The target is RNA 2',3'-cyclic phosphodiesterase from Thermoprotei.

Target sequence: MQKIRCFVSIDIEDPALVSNIVNFQVELKKLGINMKLVERENLHITLKFLGEISPTLLKEVTKLLHIIKFQPFNVRIVGVGAFPNIGNARVVWLGVKEGANELTMLQSIIDNNLVKLGFKKEKEYTPHVTIARIKDWSRRGRLRNFLEERTNLEFGEMRVTNFRLKQSILTSRGPIYRTLIEVPAAM

Starting binder sequence: DEEEFDKRLEFLFDLWLLYKRLYGDGDDDEDEHRLFKRFYRKMKKRYKGDPRMQRALRRMYKWYFAS

Here is the predicted structure of the unmutated complex.
Amino acid sequence: MQKIRCFVSIDIEDPALVSNIVNFQVELKKLGINMKLVERENLHITLKFLGEISPTLLKEVTKLLHIIKFQPFNVRIVGVGAFPNIGNARVVWLGVKEGANELTMLQSIIDNNLVKLGFKKEKEYTPHVTIARIKDWSRRGRLRNFLEERTNLEFGEMRVTNFRLKQSILTSRGPIYRTLIEVPAAM
Amino acid sequence: DEEEFDKRLEFLFDLWLLYKRLYGDGDDDEDEHRLFKRFYRKMKKRYKGDPRMQRALRRMYKWYFAS
Repeated sequence: MQKIRCFVSIDIEDPALVSNIVNFQVELKKLGINMKLVERENLHITLKFLGEISPTLLKEVTKLLHIIKFQPFNVRIVGVGAFPNIGNARVVWLGVKEGANELTMLQSIIDNNLVKLGFKKEKEYTPHVTIARIKDWSRRGRLRNFLEERTNLEFGEMRVTNFRLKQSILTSRGPIYRTLIEVPAAM
Repeated sequence: DEEEFDKRLEFLFDLWLLYKRLYGDGDDDEDEHRLFKRFYRKMKKRYKGDPRMQRALRRMYKWYFAS
């Protein structure tokens, strides 16, 4: 039985927002640090990672997600951070100001429904957009300085009108994400 | 306590980098994904009974590996 790697997300598709993020990724890559950039078509805010699940469980997840109701809202992508921290960056991410509470509430609704199927609830949820993963820790001083000077950058806004269940298909060059279902906001 | 949590994450990432250099094939993302899963399982077993390291491992998995 083939397991399916999936997650629930808000996809970043606003053209101006995507362009601003990609421009920042280009500047980041110029530092000469070995990193893997998240491809423009893969930019998203994760609401819930499901891991690798059976087709039977996926069917049940789909049923529960389809009945979720939520109102559309705006998100504003502001700020640059790093995991675990800027001095020791392994992941570079963008923050959310406006819409962070709405994202957290939507995440909680999804969590509460999925616990019925045996998924564990998130203890700590921070909405963010991952844009790069650092592959080699050879030039961290240069990366630290770059990030510290740019922590308050504004990238733009988007309106959230749906969330999606995505399949992640790993390839030698990175993941390909396929939309399995789309759940629209109420109007 | 946050400083010690960050040190645990730094330690785990340093171990991951070493593990990847010892057992990895370089720049194949599919192989790296498989290798990280093996590393993660080993670390969960090695630090069984250490709840602070288990928390650090879960955060590493979520931020670095998931999605």

Every structure and binding outcome here is computed rather than measured.

Variant: R21I/R55Y/F65V/A66V. Predicted verdict: strongly destabilizing for binding. Binder Arg21 in helix 1 and Arg55 in helix 3 form salt bridges with target Asp136 and Glu124, which neither uncharged replacement can keep. In the binder's tail, Val66 still meets target Phe49, but Val65 loses the backbone hydrogen bond to target Arg5. The lost charge pairs are a plausible cost, and the starting binder remains the working design.

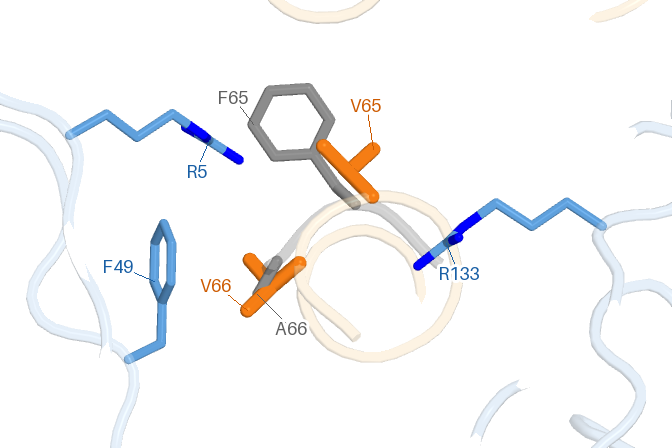
A66V and F65V near target Arg5, Phe49 and Arg133, with old side chains gray, new ones orange and target residues blue. Dashes in these pictures mark polar contacts in a single prediction; some don't hold up in repeat predictions, and the text doesn't count them.

The predicted binding call for R21F/D28L is a large loss. The swaps remove the salt bridge to target Asp136 and put a hydrophobic side chain on the binder loop beside target Ser172. The variant cannot be placed reliably on the target, so its contacts offer no explanation.

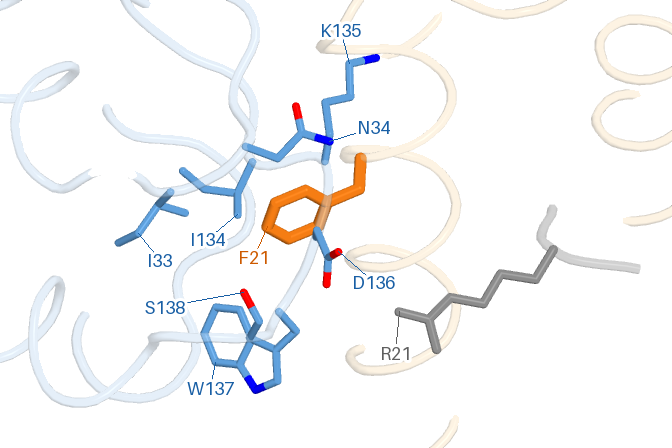
R21F, laid onto the earlier design's pose, near target Lys135, Asp136 and Trp137.

Following L9Y/R59Y, modelled binding is sharply reduced. Binder Leu9 and Arg59 both lie against target Phe83, and Arg59 also pairs with target Glu124. Neither tyrosine keeps these contacts, and binder Phe13 leaves Phe83 too. The new rings may be crowding a hydrophobic patch that several side chains share.

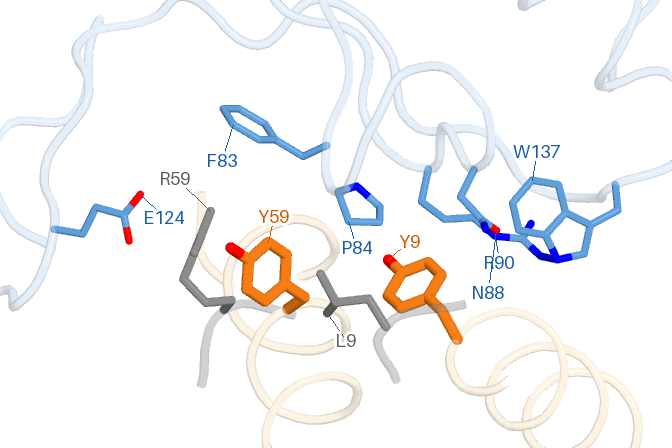
L9Y and R59Y with target Phe83, Pro84, Arg90 and Glu124.

Due to F13Y/R21L, the predicted interaction is badly undermined. Binder Phe13 in helix 1 spans target Phe83, Pro84 and Arg90, while Tyr13 keeps only Arg90, perhaps because its hydroxyl fits poorly there. Leu21 also gives up the salt bridge to target Asp136, so either swap could be responsible.

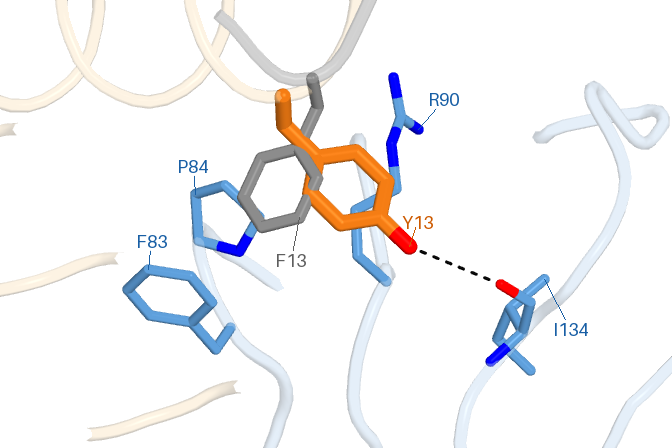
F13Y with target Phe83, Pro84 and Arg90.

With F13T/W63R in the binder, predicted affinity falls steeply. Both original rings rest on target Phe83, and binder Trp63 in helix 3 also reaches target Trp93 and His128. No dependable binding mode emerges, although a small polar residue and a charged one would be expected to cover this aromatic surface poorly.

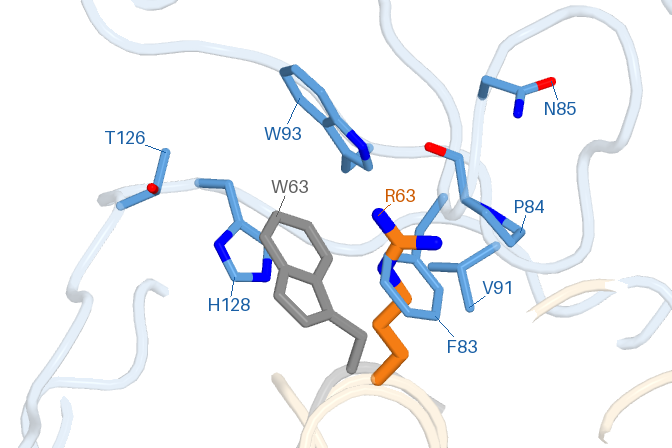
W63R, laid onto the earlier design's pose, near target Phe83, Trp93 and His128.

Variant: R59Q/Y64W/F65R/S67I. Predicted verdict: stabilizing for binding. Binder Gln59 stays on target Phe83 and replaces the salt bridge to target Glu124 with a hydrogen bond. The larger ring of binder Trp64 leaves target Val91 but spreads across Arg90, Arg133, Ile134 and Lys135. Binder Arg65 lies against target Phe49, and its backbone hydrogen bond moves from target Arg5 to Arg133.

At the binder's C-terminus, Ser67 only grazes the target, whereas Ile67 nestles against target Phe7 and Phe49 and hydrogen-bonds through its backbone to Arg5 and Ser168. A better-anchored tail may outweigh losses such as the salt bridge from binder Asp14 to target Arg90, though no swap is tested alone. This becomes the working design.

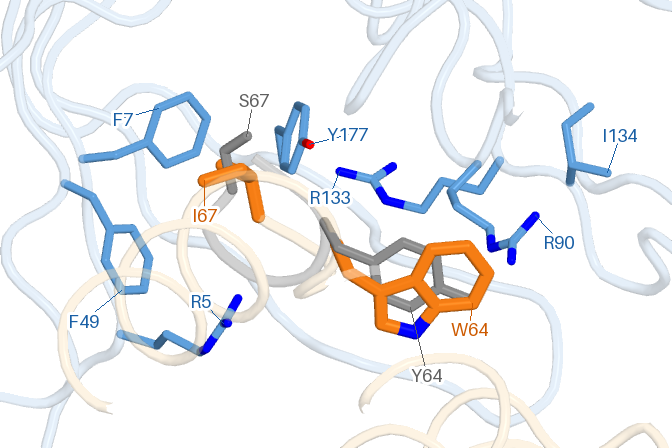
S67I and Y64W with target Arg5, Phe7, Phe49, Arg90 and Arg133.

The predicted binding call for E10Q/R55D is a large loss. Binder Gln10 trades the salt bridge to target Arg140 for a hydrogen bond to target Asn88. Binder Asp55 now carries the same charge as its former partner, target Glu124, and finds no lasting contact. Breaking these charge pairs probably explains the drop.

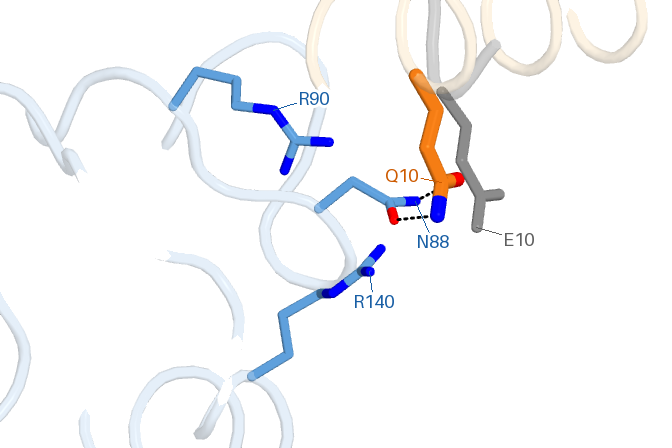
E10Q with target Asn88, Arg90 and Arg140.

Following F13L/Q59L, modelled binding is greatly reduced. Binder Leu13 touches target Pro84 and Arg90 but loses Phe83 and Trp137. Binder Leu59 cannot hydrogen-bond to target Glu124 and only brushes Phe83. Hydrophobic character alone appears insufficient at this patch, where shape and a polar partner for Glu124 may matter too.

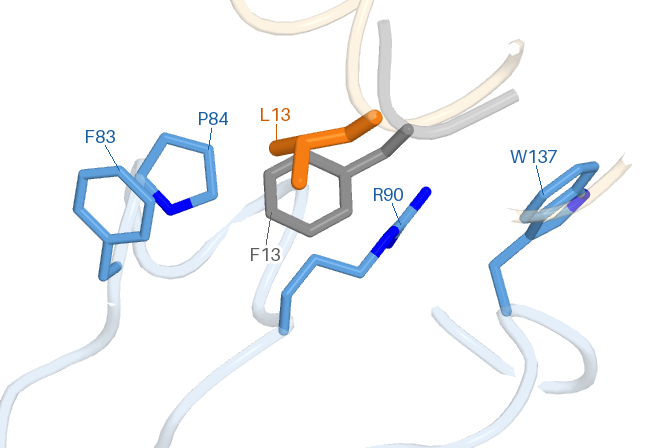
F13L with target Phe83, Pro84, Arg90 and Trp137.

Due to L17F/D29E, the predicted interaction is reinforced. In helix 1, binder Leu17 touches only target Trp137, while Phe17 also reaches Arg90 and Lys135, whose long side chains suit an aromatic face. In helix 2, the longer binder Glu29 moves its salt bridge from target Lys36 to Lys135 and keeps the backbone pairing with target Ser172. Binder Asp14 also regains its salt bridge to target Arg90. The swaps may share the credit, and both join the working design.

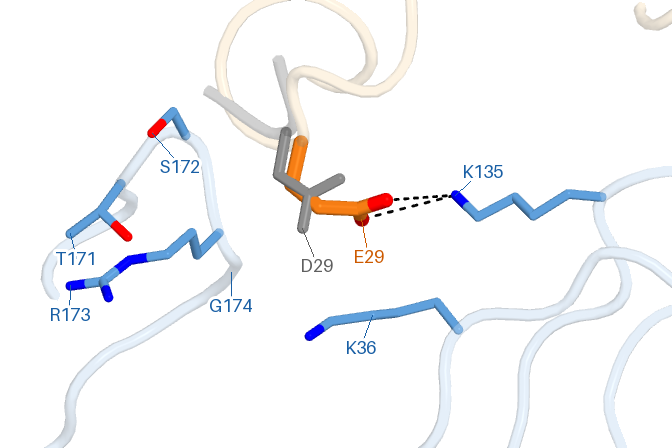
D29E with target Lys36, Lys135, Ser172 and Gly174.

With F17Y/E30S/W63F/A66Q in the binder, predicted affinity falls. Binder Tyr17 gains a hydrogen bond to the backbone of target Ile134 but leaves Lys135, and binder Phe63 keeps the aromatic contacts of Trp63. The shorter binder Ser30 loses side-chain packing against target Leu170 and Thr171. Binder Gln66 meets target Phe49 but drops the backbone bond to Arg5. With gains and losses this mixed, the contacts single out no cause.

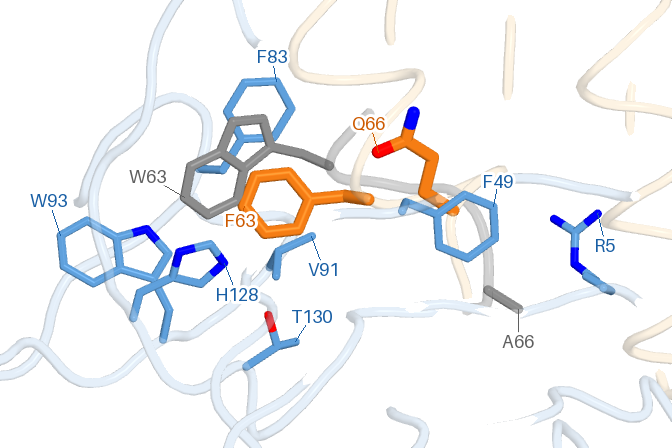
W63F and A66Q with target Arg5, Phe49, Phe83, Trp93 and His128.

Variant: F17D/E29Y/H33W/R65W. Predicted verdict: strongly destabilizing for binding. Binder Asp17 pairs with target Arg90 but abandons Lys135 and Trp137. Binder Tyr29 shifts toward target Leu170 and Pro175, losing the salt bridge to Lys135, while binder Trp33 adds a hydrogen bond to target Glu52. Binder Trp65 loses target Phe49 and Arg133, and the tail's backbone bonds rearrange. The new polar contacts seem too little compensation.

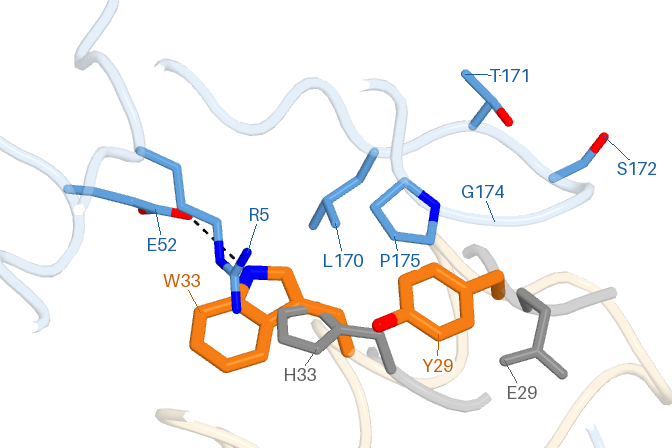
E29Y and H33W with target Glu52, Leu170, Ser172 and Pro175.

The predicted binding call for D6E/E10N/F13W/E29F is a large loss. Binder Glu6 keeps the hydrogen bond to target Asn85, but binder Asn10 and Phe29 forfeit the salt bridges to target Arg140 and Lys135. Binder Trp13 holds only target Arg90, suggesting that a larger ring fits poorly against Phe83 and Pro84.

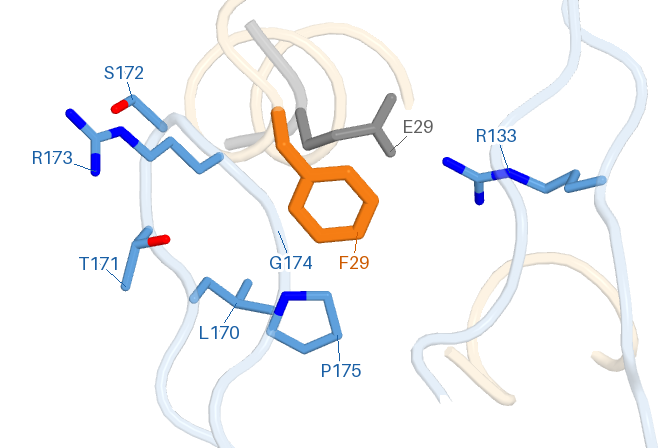
E29F with target Leu170, Ser172, Gly174 and Pro175.

Following D27K/R65M, modelled binding is essentially unaltered. Binder loop residue 27 has little contact with the target in either form. Binder Met65 bonds through its backbone to target Arg5 instead of Arg133, and binder Ala66 takes over target Phe49 as Ile67 shifts from Phe7 and Phe49 to Pro175. The tail appears able to rearrange without a charge at 65. The working design stays as it is.

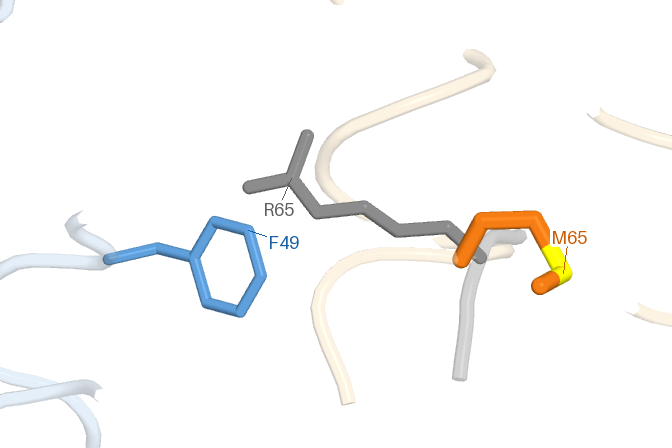
R65M with target Phe49.

Due to D6E/W63H, the contacts shift, but the predicted interaction is about as strong as before. Binder Glu6 again bonds to target Asn85. Binder His63 loses target Trp93 and His128, yet stays on Phe83 and gains a backbone bond to Arg133, so a smaller ring may suffice here. Neither swap is carried forward.

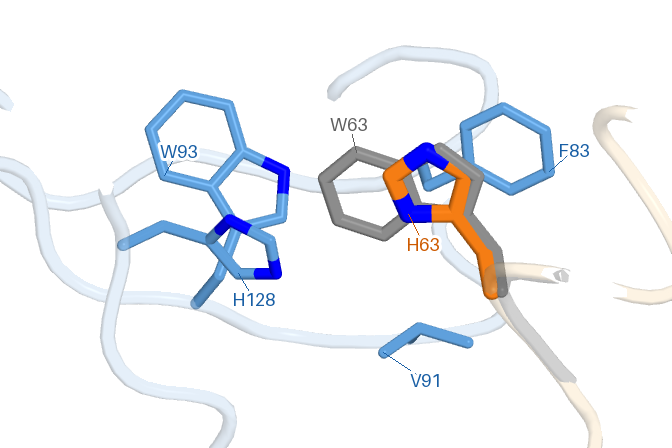
W63H with target Phe83, Val91, Trp93 and His128.

With L9M/F13L/K20W/D28H in the binder, predicted affinity falls steeply. The swaps alter the binder residues covering target Phe83 and Pro84, add bulk near target Lys135 and change the loop beside target Ser172. The modelled placement is too uncertain to interpret, though the outcome matches every other variant lacking Phe13.

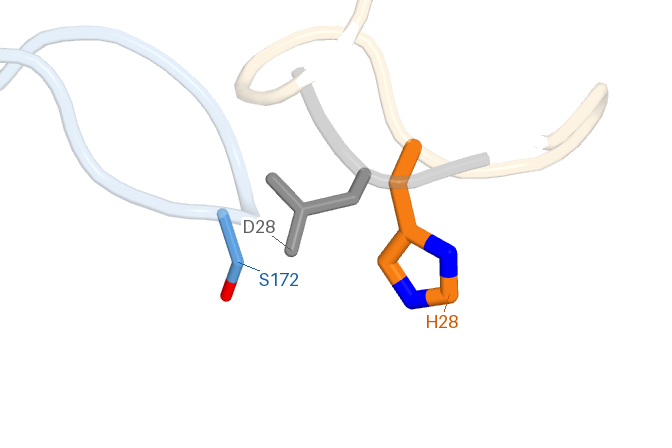
D28H, laid onto the earlier design's pose, beside target Ser172.

Variant: F17V/I67M. Predicted verdict: strongly destabilizing for binding. The small binder Val17 keeps target Trp137 but no longer reaches Arg90 or Lys135. Binder Met67 loses the packing against target Phe7 and Phe49 and the backbone bonds to Ser168 and Tyr177. Both sites seem to loosen, and the swaps are not kept.

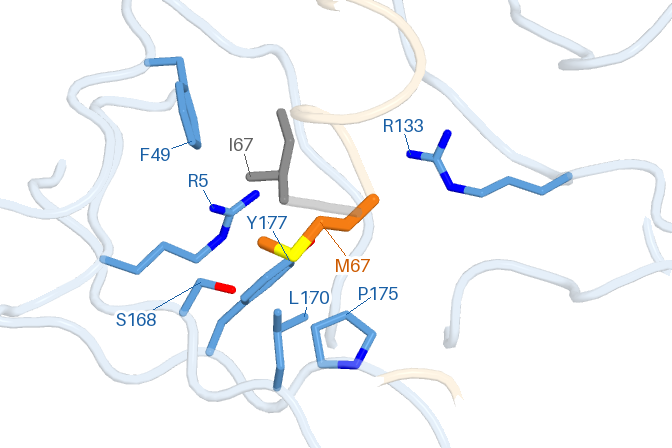
I67M with target Arg5, Phe49, Ser168 and Tyr177.

The best design overall combines L17F/D29E with R59Q/Y64W/F65R/S67I, and it is predicted to bind far better than the starting binder.

Final sequence: DEEEFDKRLEFLFDLWFLYKRLYGDGDDEEDEHRLFKRFYRKMKKRYKGDPRMQRALRQMYKWWRAI

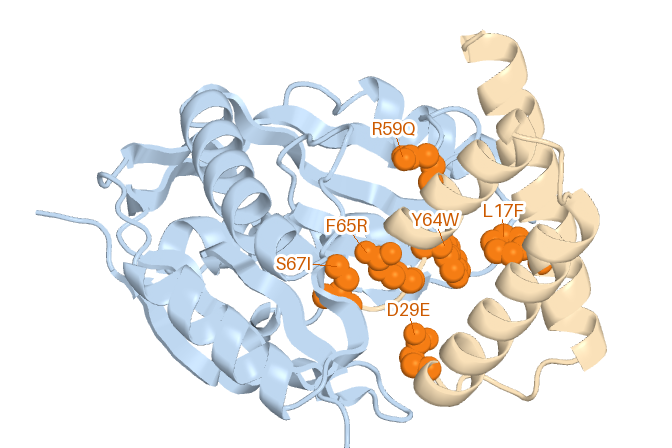
The final complex, with the target pale blue, the binder pale orange and side chains that differ from the start as orange spheres.

Since swaps always come in groups, preferences at single positions are inferences. The predictions favor covering target Phe83 and Pro84 with binder Leu9 and Phe13, supported by Gln59 and a ring at 63, where histidine appears tolerated. They favor aromatic faces, binder Phe17 and Trp64, against target Arg90 and Lys135. They also favor a tail ending in Ile67, with its side chain against target Phe7 and Phe49 and its backbone hydrogen-bonded to the target.

Around these, the predictions favor complementary charges: acidic binder residues at 10, 14 and 29 for target Arg140, Arg90 and Lys135, and basic ones at 55 and 62 for target Glu124 and Glu122. Binder residues 29 and 30 also pair their backbones with target Ser172 and Thr171. The changes to avoid, according to the predictions, are replacing Phe13, shrinking residue 17, putting a ring at 29, and making Arg21, Arg55 or Gln59 hydrophobic.